Target, a cytidylate kinase-like family protein from Oscillospiraceae (residues written without a prefix): MSHRIITIEREYASGGREIGEMIAERLGIPCYNREILQMASERCNVSMDYLETAEEAAPKSFLYTLMLTSSPTRTIEENLPLSDKVYIIETNIIRELAEKGDCVIVGRCASYILRDLENLFNVFIYADTKSRSERAVQEYHVDERRVEAMLRKIDKRRETFYSINTGGNWYDKDNYHLCLNSGALGLELCADIVVETAKKTIY

Starting antibody Fv (heavy chain H: and light chain L:, each numbered sequentially): VH: QVQLVQSGAEVKKPGSSVKVSCKASGGTFNRLAVHWVRQAPGQGLEWIGRITTRFGRTNYNQKFKGRATITADKSTSTAYMELSSLRSEDTAVYYCARIASPITIIFAYWGQGTLVTVSS VL: QIQLTQSPSSLSASVGDRVTITCSASSSIAELYWYQQKPGKAPKAWIYYGSNLESGVPSRFSGSGSGTDYTLTISSLQPEDFATYYCQQSRFHSRTFGGGTKVEIK

In silico complex, binder last:
Amino acid sequence: MSHRIITIEREYASGGREIGEMIAERLGIPCYNREILQMASERCNVSMDYLETAEEAAPKSFLYTLMLTSSPTRTIEENLPLSDKVYIIETNIIRELAEKGDCVIVGRCASYILRDLENLFNVFIYADTKSRSERAVQEYHVDERRVEAMLRKIDKRRETFYSINTGGNWYDKDNYHLCLNSGALGLELCADIVVETAKKTIY
Amino acid sequence: QVQLVQSGAEVKKPGSSVKVSCKASGGTFNRLAVHWVRQAPGQGLEWIGRITTRFGRTNYNQKFKGRATITADKSTSTAYMELSSLRSEDTAVYYCARIASPITIIFAYWGQGTLVTVSS
Amino acid sequence: QIQLTQSPSSLSASVGDRVTITCSASSSIAELYWYQQKPGKAPKAWIYYGSNLESGVPSRFSGSGSGTDYTLTISSLQPEDFATYYCQQSRFHSRTFGGGTKVEIK
């Protein structure tokens, strides 16, 4: 049975995760973001703390950080097969979730991984720097003096992650069915637009 | 059980176009993408492109971009592949193919093939 | 675009022989697939994710490998295994096939 999947890619602090959760609540379906990391941790036999800090430990590569900390006595060459295993495991988790039931998936190149599904609705959430900075400082407790550098850093990591795994450009509007400016529209209206559009296209 | 039934063989002249159809039965047409693959006589398999039928999104092998056009008609459960500016090198059997599920993504379902012969 | 090189391009072997076919990718891939094709027929899905047999595939077939180097092995060749075998990858919004390996029975 082909389930209905909504994917959310998003600029850092645009509210994309929050919008994904709102969509999932309104449709009565699960929203996966951190849960994918937890499932990957369990299958790779590494801690959640390691996965959450992987972006900080290795330049532009979550998988590289896993290799370095999973077997500190191994050479870089010995850790390469593990990085392929983690990539395969993450991909398989996303495909399994799509087979299990209707859901919202935030990030992790889900739009690419699930590209052969017909009942797939791909959304990109973006916002102006001011809106994103305010959310990051007020809600995510990012240091106000460093917030704009943090926005660029995390967006670049997401762009690089997408490019490495898909060969495409994360910002390319042609990757998505709907692109929404949450800074202009607010989170509630973005969620309403996605829910109503999904009901008329994949439901 | 998904079945893919293709249109019949065609003979074409160089410079013309051909449009091959692929009709799906078994009630799954609009659930998974349709792919097109060709095989020249005595040669290997070559992926042409794919379409997702709900939104009409396509991806093409760069070799065929500009000459191949893949479309779909959901009302008839039919996908089409049109190849323009035909050359003798385009003589091949053209297949449509689909995956069985998003988990495996191997082409589990294949049409019977359509021979397109390009000769003067 | 990732290129797949199969080796050998053809081989002849006797019934009962162990046969090994290789597929090498120009850069690392996560997922590799194998197809069997008999003359005049469409390809059949054979092995997915490098090592998992499709339904109905005899247990004498196996697949292995990761990264850039993959193999398909037939442990005891049977007359019905006469066919051409293709590898395929699906990374980067494209699908590429290897050149094929024709297996002929002596």

All structures and binding outcomes here were predicted by a model rather than measured.

Flagging H:I103L, which was predicted to bind more loosely than the starting design, the initial template. In CDR-H3, H:I103 had rested against target E99, whereas the leucine lay against R95 and E96, about a turn back along the same helix. The two side chains differ only in their branching, so the loss presumably came from shape. The edit was not kept.

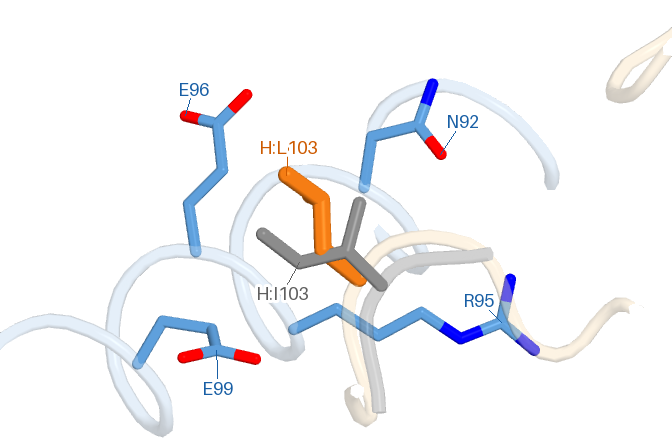
H:I103L beside target N92, R95, E96 and E99, with the old side chain in gray, the new one in orange and target residues in blue. In every panel, a dashed line is a polar contact in that particular model; a bond that most other predictions lack is treated as absent in the text.

In the variant pairing H:T52K with L:E31W, predicted recognition of the target was far poorer than in the template. H:T52 in CDR-H2 had only grazed R115 and E118, while L:E31 in CDR-L1 had formed a salt bridge with target R95. The variant could not be placed reliably on the target. Trading the charge pair for a bulky neutral ring was a plausible cause, but the lysine could also have contributed. Both edits were dropped.

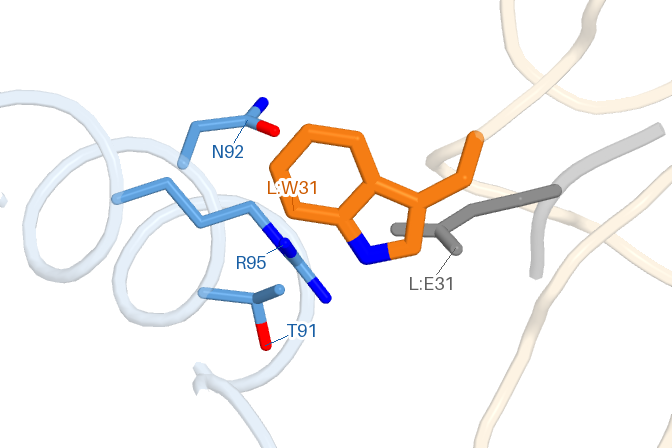
L:E31W with target T91, N92 and R95.

With H:R54Y made, binding was expected to be much poorer than the template's. This CDR-H2 arginine had hydrogen-bonded to N119 and the backbone of T201, leaned on T201 and I202, and bonded to E118 through its own backbone. With tyrosine there, the model found no dependable binding arrangement. A rigid ring probably could not replace arginine's flexible reach and hydrogen-bond donors, and H:R54 stayed.

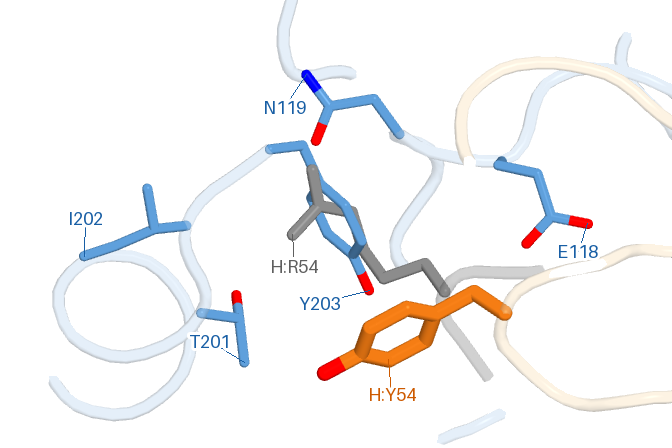
H:R54Y with target E118, N119, T201 and I202.

There was reason to expect that H:N30Y together with L:F92H made binding far weaker. H:N30 in CDR-H1 had been at the fringe of E118 and N119. L:F92 in CDR-L3 had covered N165, T166 and G167, with a backbone hydrogen bond to Y112. The new complex was too uncertain to interpret. A smaller, more polar histidine may have covered that patch poorly, though neither edit was tested alone. The template was unchanged.

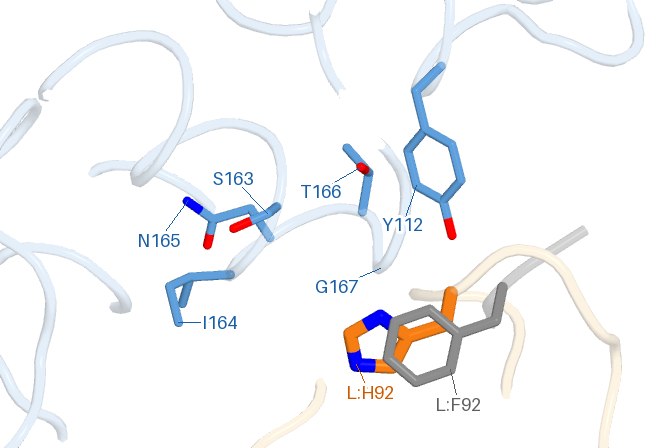
L:F92H with target Y112, N165, T166 and G167.

Flagging H:T52N with H:R57S, a CDR-H2 pair that was about level with the template in predicted binding. The asparagine settled against E118, which the threonine had hardly reached, and H:A33, H:T53 and H:R54 also gained contacts with E118. The short serine gave up the arginine's hydrogen bond to the D174 backbone and its packing against H177. Gains and losses may have cancelled, or both may have been minor. Neither edit was carried forward.

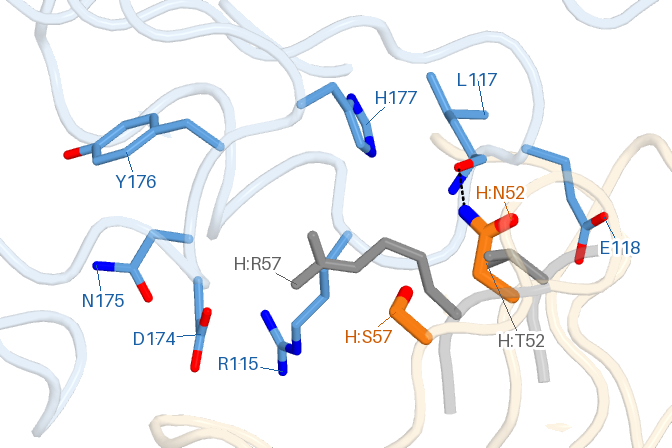
H:R57S and H:T52N with target R115, E118, D174 and H177.

In the H:P102F variant, modelled recognition was about equal to the template's. The CDR-H3 proline had only skimmed R95 and E99, while the phenylalanine spread over R95, A98, E99 and L117. At the same time H:L32 lost its contact with L117, so the ring may have partly replaced packing that the binder already had. The proline was retained.

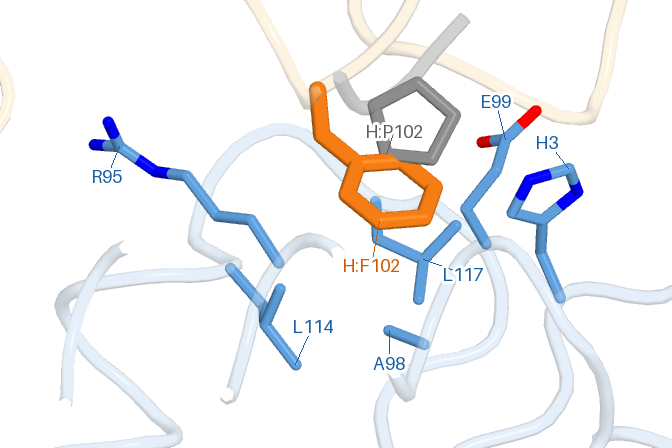
H:P102F with target R95, A98, E99 and L117.

With L:Y49H in place, binding was expected to be comparable to the template's. The CDR-L2 tyrosine had hydrogen-bonded to target R95, which the shorter histidine scarcely reached. Elsewhere, L:R91 exchanged its hydrogen bond to the I164 backbone for one to N165. The tyrosine's bond seemed dispensable, perhaps because L:E31 still paired with R95. The edit was not adopted.

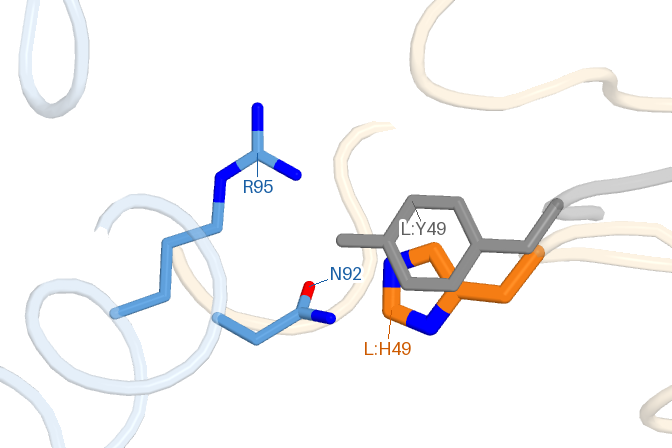
L:Y49H with target N92 and R95.

There was reason to expect that H:T52G with L:E31F weakened binding greatly. The edits removed the threonine's marginal contacts with R115 and E118 and the glutamate's salt bridge to R95, and no trustworthy complex emerged. Once more, an aromatic residue in place of L:E31 accompanied a large loss, which pointed toward the salt bridge. H:T52 had changed both times, however, so the cause remained open. The template stood.

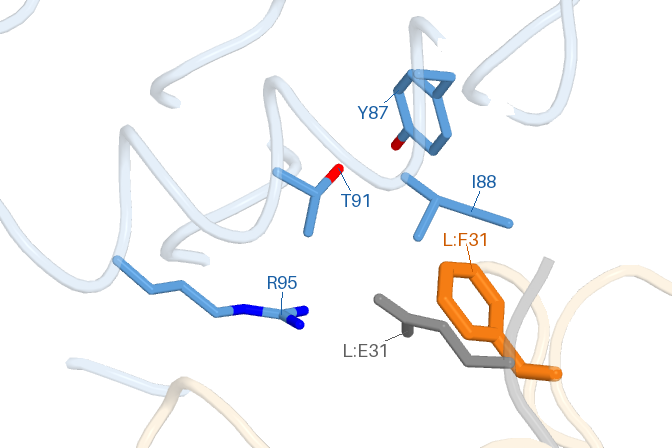
L:E31F with target Y87, I88, T91 and R95.

Flagging H:T52S with H:F55P, a pair predicted to bind far more loosely than the template. H:F55 in CDR-H2 had nestled among F121, H177, T201 and I202, a largely nonpolar patch suited to an aromatic ring, whereas H:T52 had made little contact. The model could not settle on a placement for the variant. Proline removes the ring and restricts the backbone, making it the likelier culprit, although the serine's effect was not separated out. Both edits were discarded.

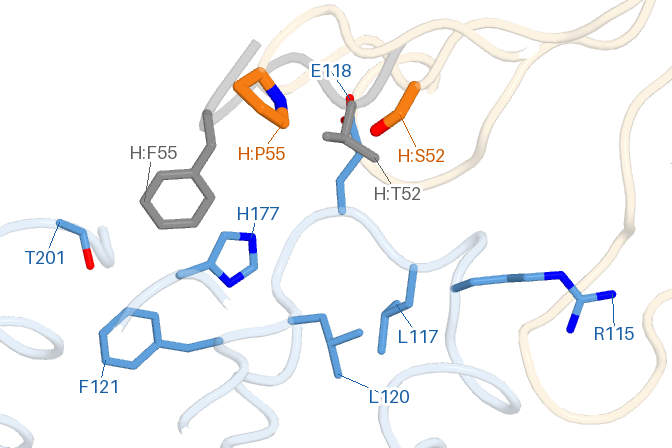
H:F55P and H:T52S with target R115, E118, F121, H177 and T201.

In the L:S90D variant, predicted recognition improved over the template. The CDR-L3 serine had held R115 through a backbone hydrogen bond, and the aspartate formed a salt bridge with it. A short acidic side chain apparently supplied a complementary charge without needing much room. H:R54 also gained a hydrogen bond to the E118 backbone, while L:R91 lost its bond to the I164 backbone. This variant became the template.

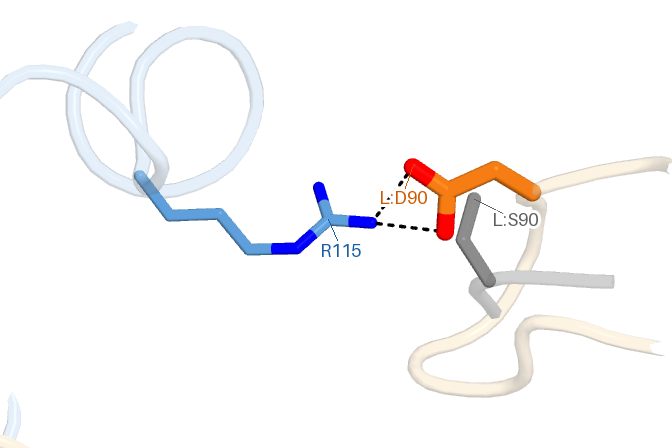
L:S90D with target R115.

With L:D90Y made, binding was expected to be much poorer than in the new template. The tyrosine hydrogen-bonded to R115 and D116 and pressed against both, but the salt bridge was gone. L:A30 gained packing with Y87 and L:Y49 with R95. Meanwhile H:R54 lost its bond to the E118 backbone and its packing with T201, and H:F55 came off F121. Besides removing the charge, the large ring may have shifted the Fv at the expense of CDR-H2. L:D90 was kept.

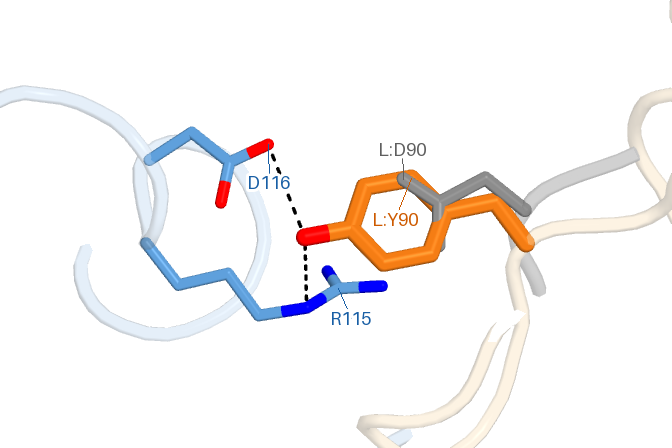
L:D90Y with target R115 and D116.

There was reason to expect that H:S101N made binding neither stronger nor weaker. Serine and asparagine alike only brushed E99 from this CDR-H3 position, consistent with one neutral polar side chain serving as well as another at the edge of the interface. The serine remained.

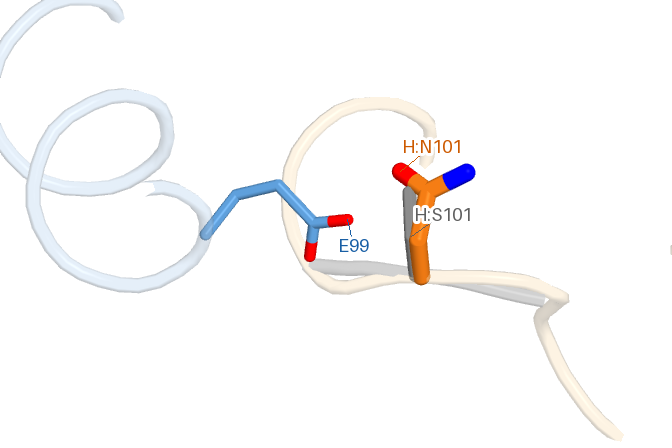
H:S101N with target E99.

Flagging H:I103L with L:R91K, for which modelled binding was tighter than the template's. In that template, H:I103 lay against E96 and E99, and L:R91 in CDR-L3 formed a salt bridge with D84. The leucine kept the same partners, while the lysine lost the bridge and only grazed Y112 and I164. H:P102 gained packing with A98 and L:H93 with R115, and H:I105 left R95. These contacts did not clearly explain the gain. H:I103L alone had been unfavorable in the starting design, so the lysine, the pairing or the L:D90 background could each have mattered. Both edits joined the template.

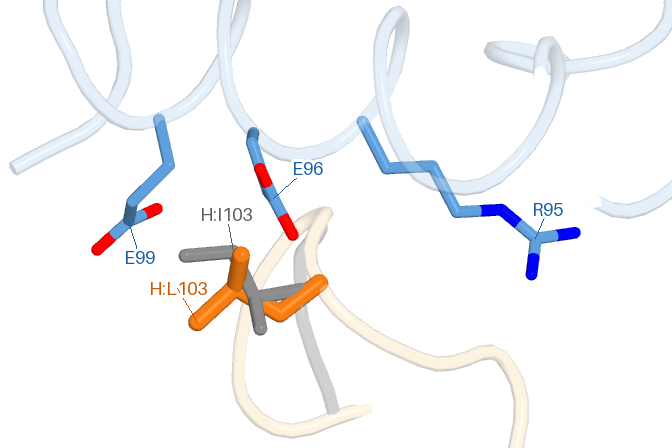
H:I103L with target R95, E96 and E99.

In the H:R57Y variant, computed recognition was far poorer than in the template. The tyrosine preserved the arginine's hydrogen bond to the D174 backbone, and packing appeared between H:R31 and M1 and between H:I105 and R95, so the contacts did not account for the drop. Serine had been tolerated here earlier, alongside H:T52N, which hinted that the ring was more of a problem than the missing charge. The arginine stayed.

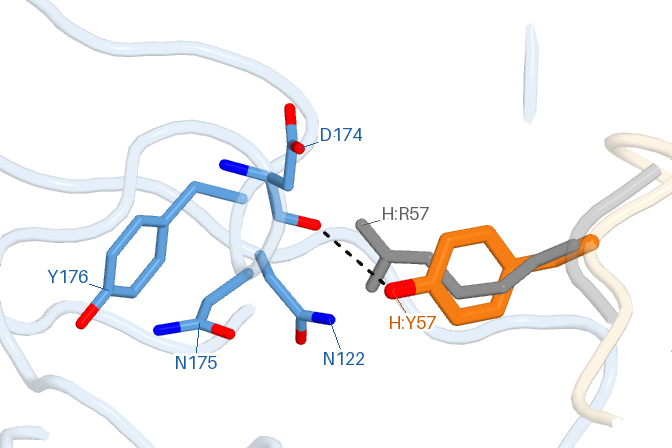
H:R57Y with target N122, D174, N175 and Y176.

With H:F29K in place, binding was expected to be much the same as the template's. The CDR-H1 phenylalanine had only just reached E118, and the lysine made no lasting contact with the target, so there was apparently little at the interface to lose. The edit was not taken forward.

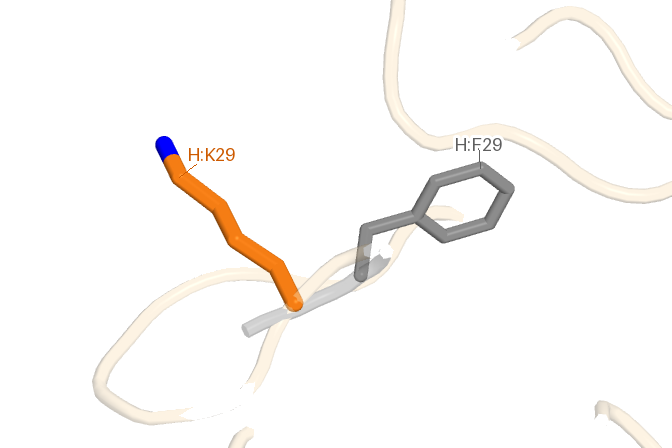
H:F29K, with no target residue near enough to be drawn.

There was reason to expect that H:S101D made binding much weaker. The serine had sat at the margin of E99, and with aspartate the model gave no reliable complex. Since the similarly sized but neutral asparagine had been tolerated in an earlier template, repulsion from the acidic E99 was a reasonable inference. The template kept H:S101.

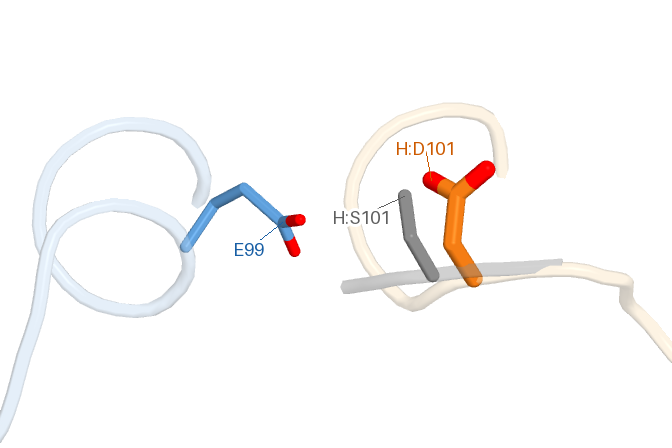
H:S101D with target E99.

Flagging H:L32Y, which was predicted to bind more tightly than the template. In CDR-H1, both leucine and tyrosine rested on target L117, and no new partner appeared. The broader ring may have covered that nonpolar side chain better or steadied the loop, whose neighboring H:R31 and H:A33 bonded to the target backbone, but the contacts alone did not show why. The edit was kept.

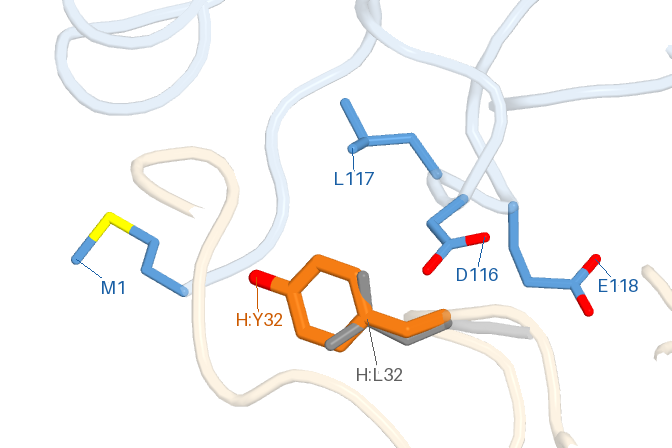
H:L32Y with target M1, D116, L117 and E118.

The best design overall carried H:L32Y, H:I103L, L:S90D and L:R91K, and was predicted to bind far better than the start, with a confidently modelled interface.

Final Fv: VH: QVQLVQSGAEVKKPGSSVKVSCKASGGTFNRYAVHWVRQAPGQGLEWIGRITTRFGRTNYNQKFKGRATITADKSTSTAYMELSSLRSEDTAVYYCARIASPLTIIFAYWGQGTLVTVSS VL: QIQLTQSPSSLSASVGDRVTITCSASSSIAELYWYQQKPGKAPKAWIYYGSNLESGVPSRFSGSGSGTDYTLTISSLQPEDFATYYCQQDKFHSRTFGGGTKVEIK

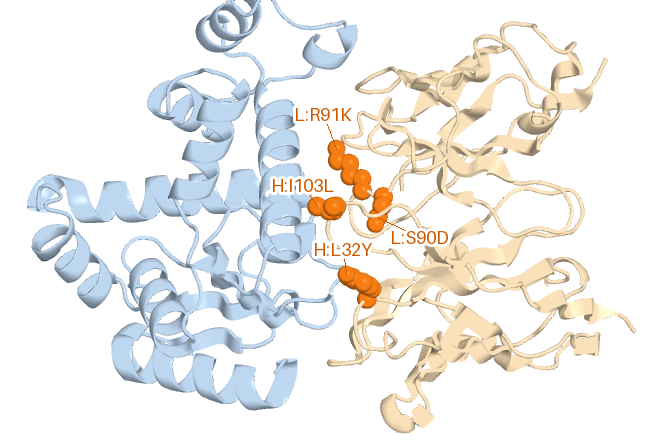
The whole final complex, with the target in pale blue, the binder in pale orange and side chains that differ from the start as orange spheres.

Taken together, the predictions favored a binder centered on the target stretch from R115 to E118. D116 was met by the positive H:R50 and L:R95 and a hydrogen bond from H:H35. R115 was best served by a short acid, L:D90, and L117 by an aromatic ring, H:Y32. Backbone hydrogen bonds from CDR-H1 and CDR-H2 held E118.

Around this center, the favored design kept a long hydrogen-bond donor, H:R54, beside N119 and T201. It also kept the aromatic H:F55 against F121 and I202, the aromatic L:F92 over N165 to G167, and the acidic L:E31 opposite target R95, although the evidence for these three came only from paired edits. H:L103, lying against E96 and E99, was favored in combination with L:K91.

The predictions argued against tyrosine in place of H:R54, H:R57 or L:D90, and against an acid in place of H:S101, near E99. Added contacts alone were a poor guide: they brought no predicted gain with H:P102F and accompanied a large loss with L:D90Y, where a compact side chain of complementary charge fared much better.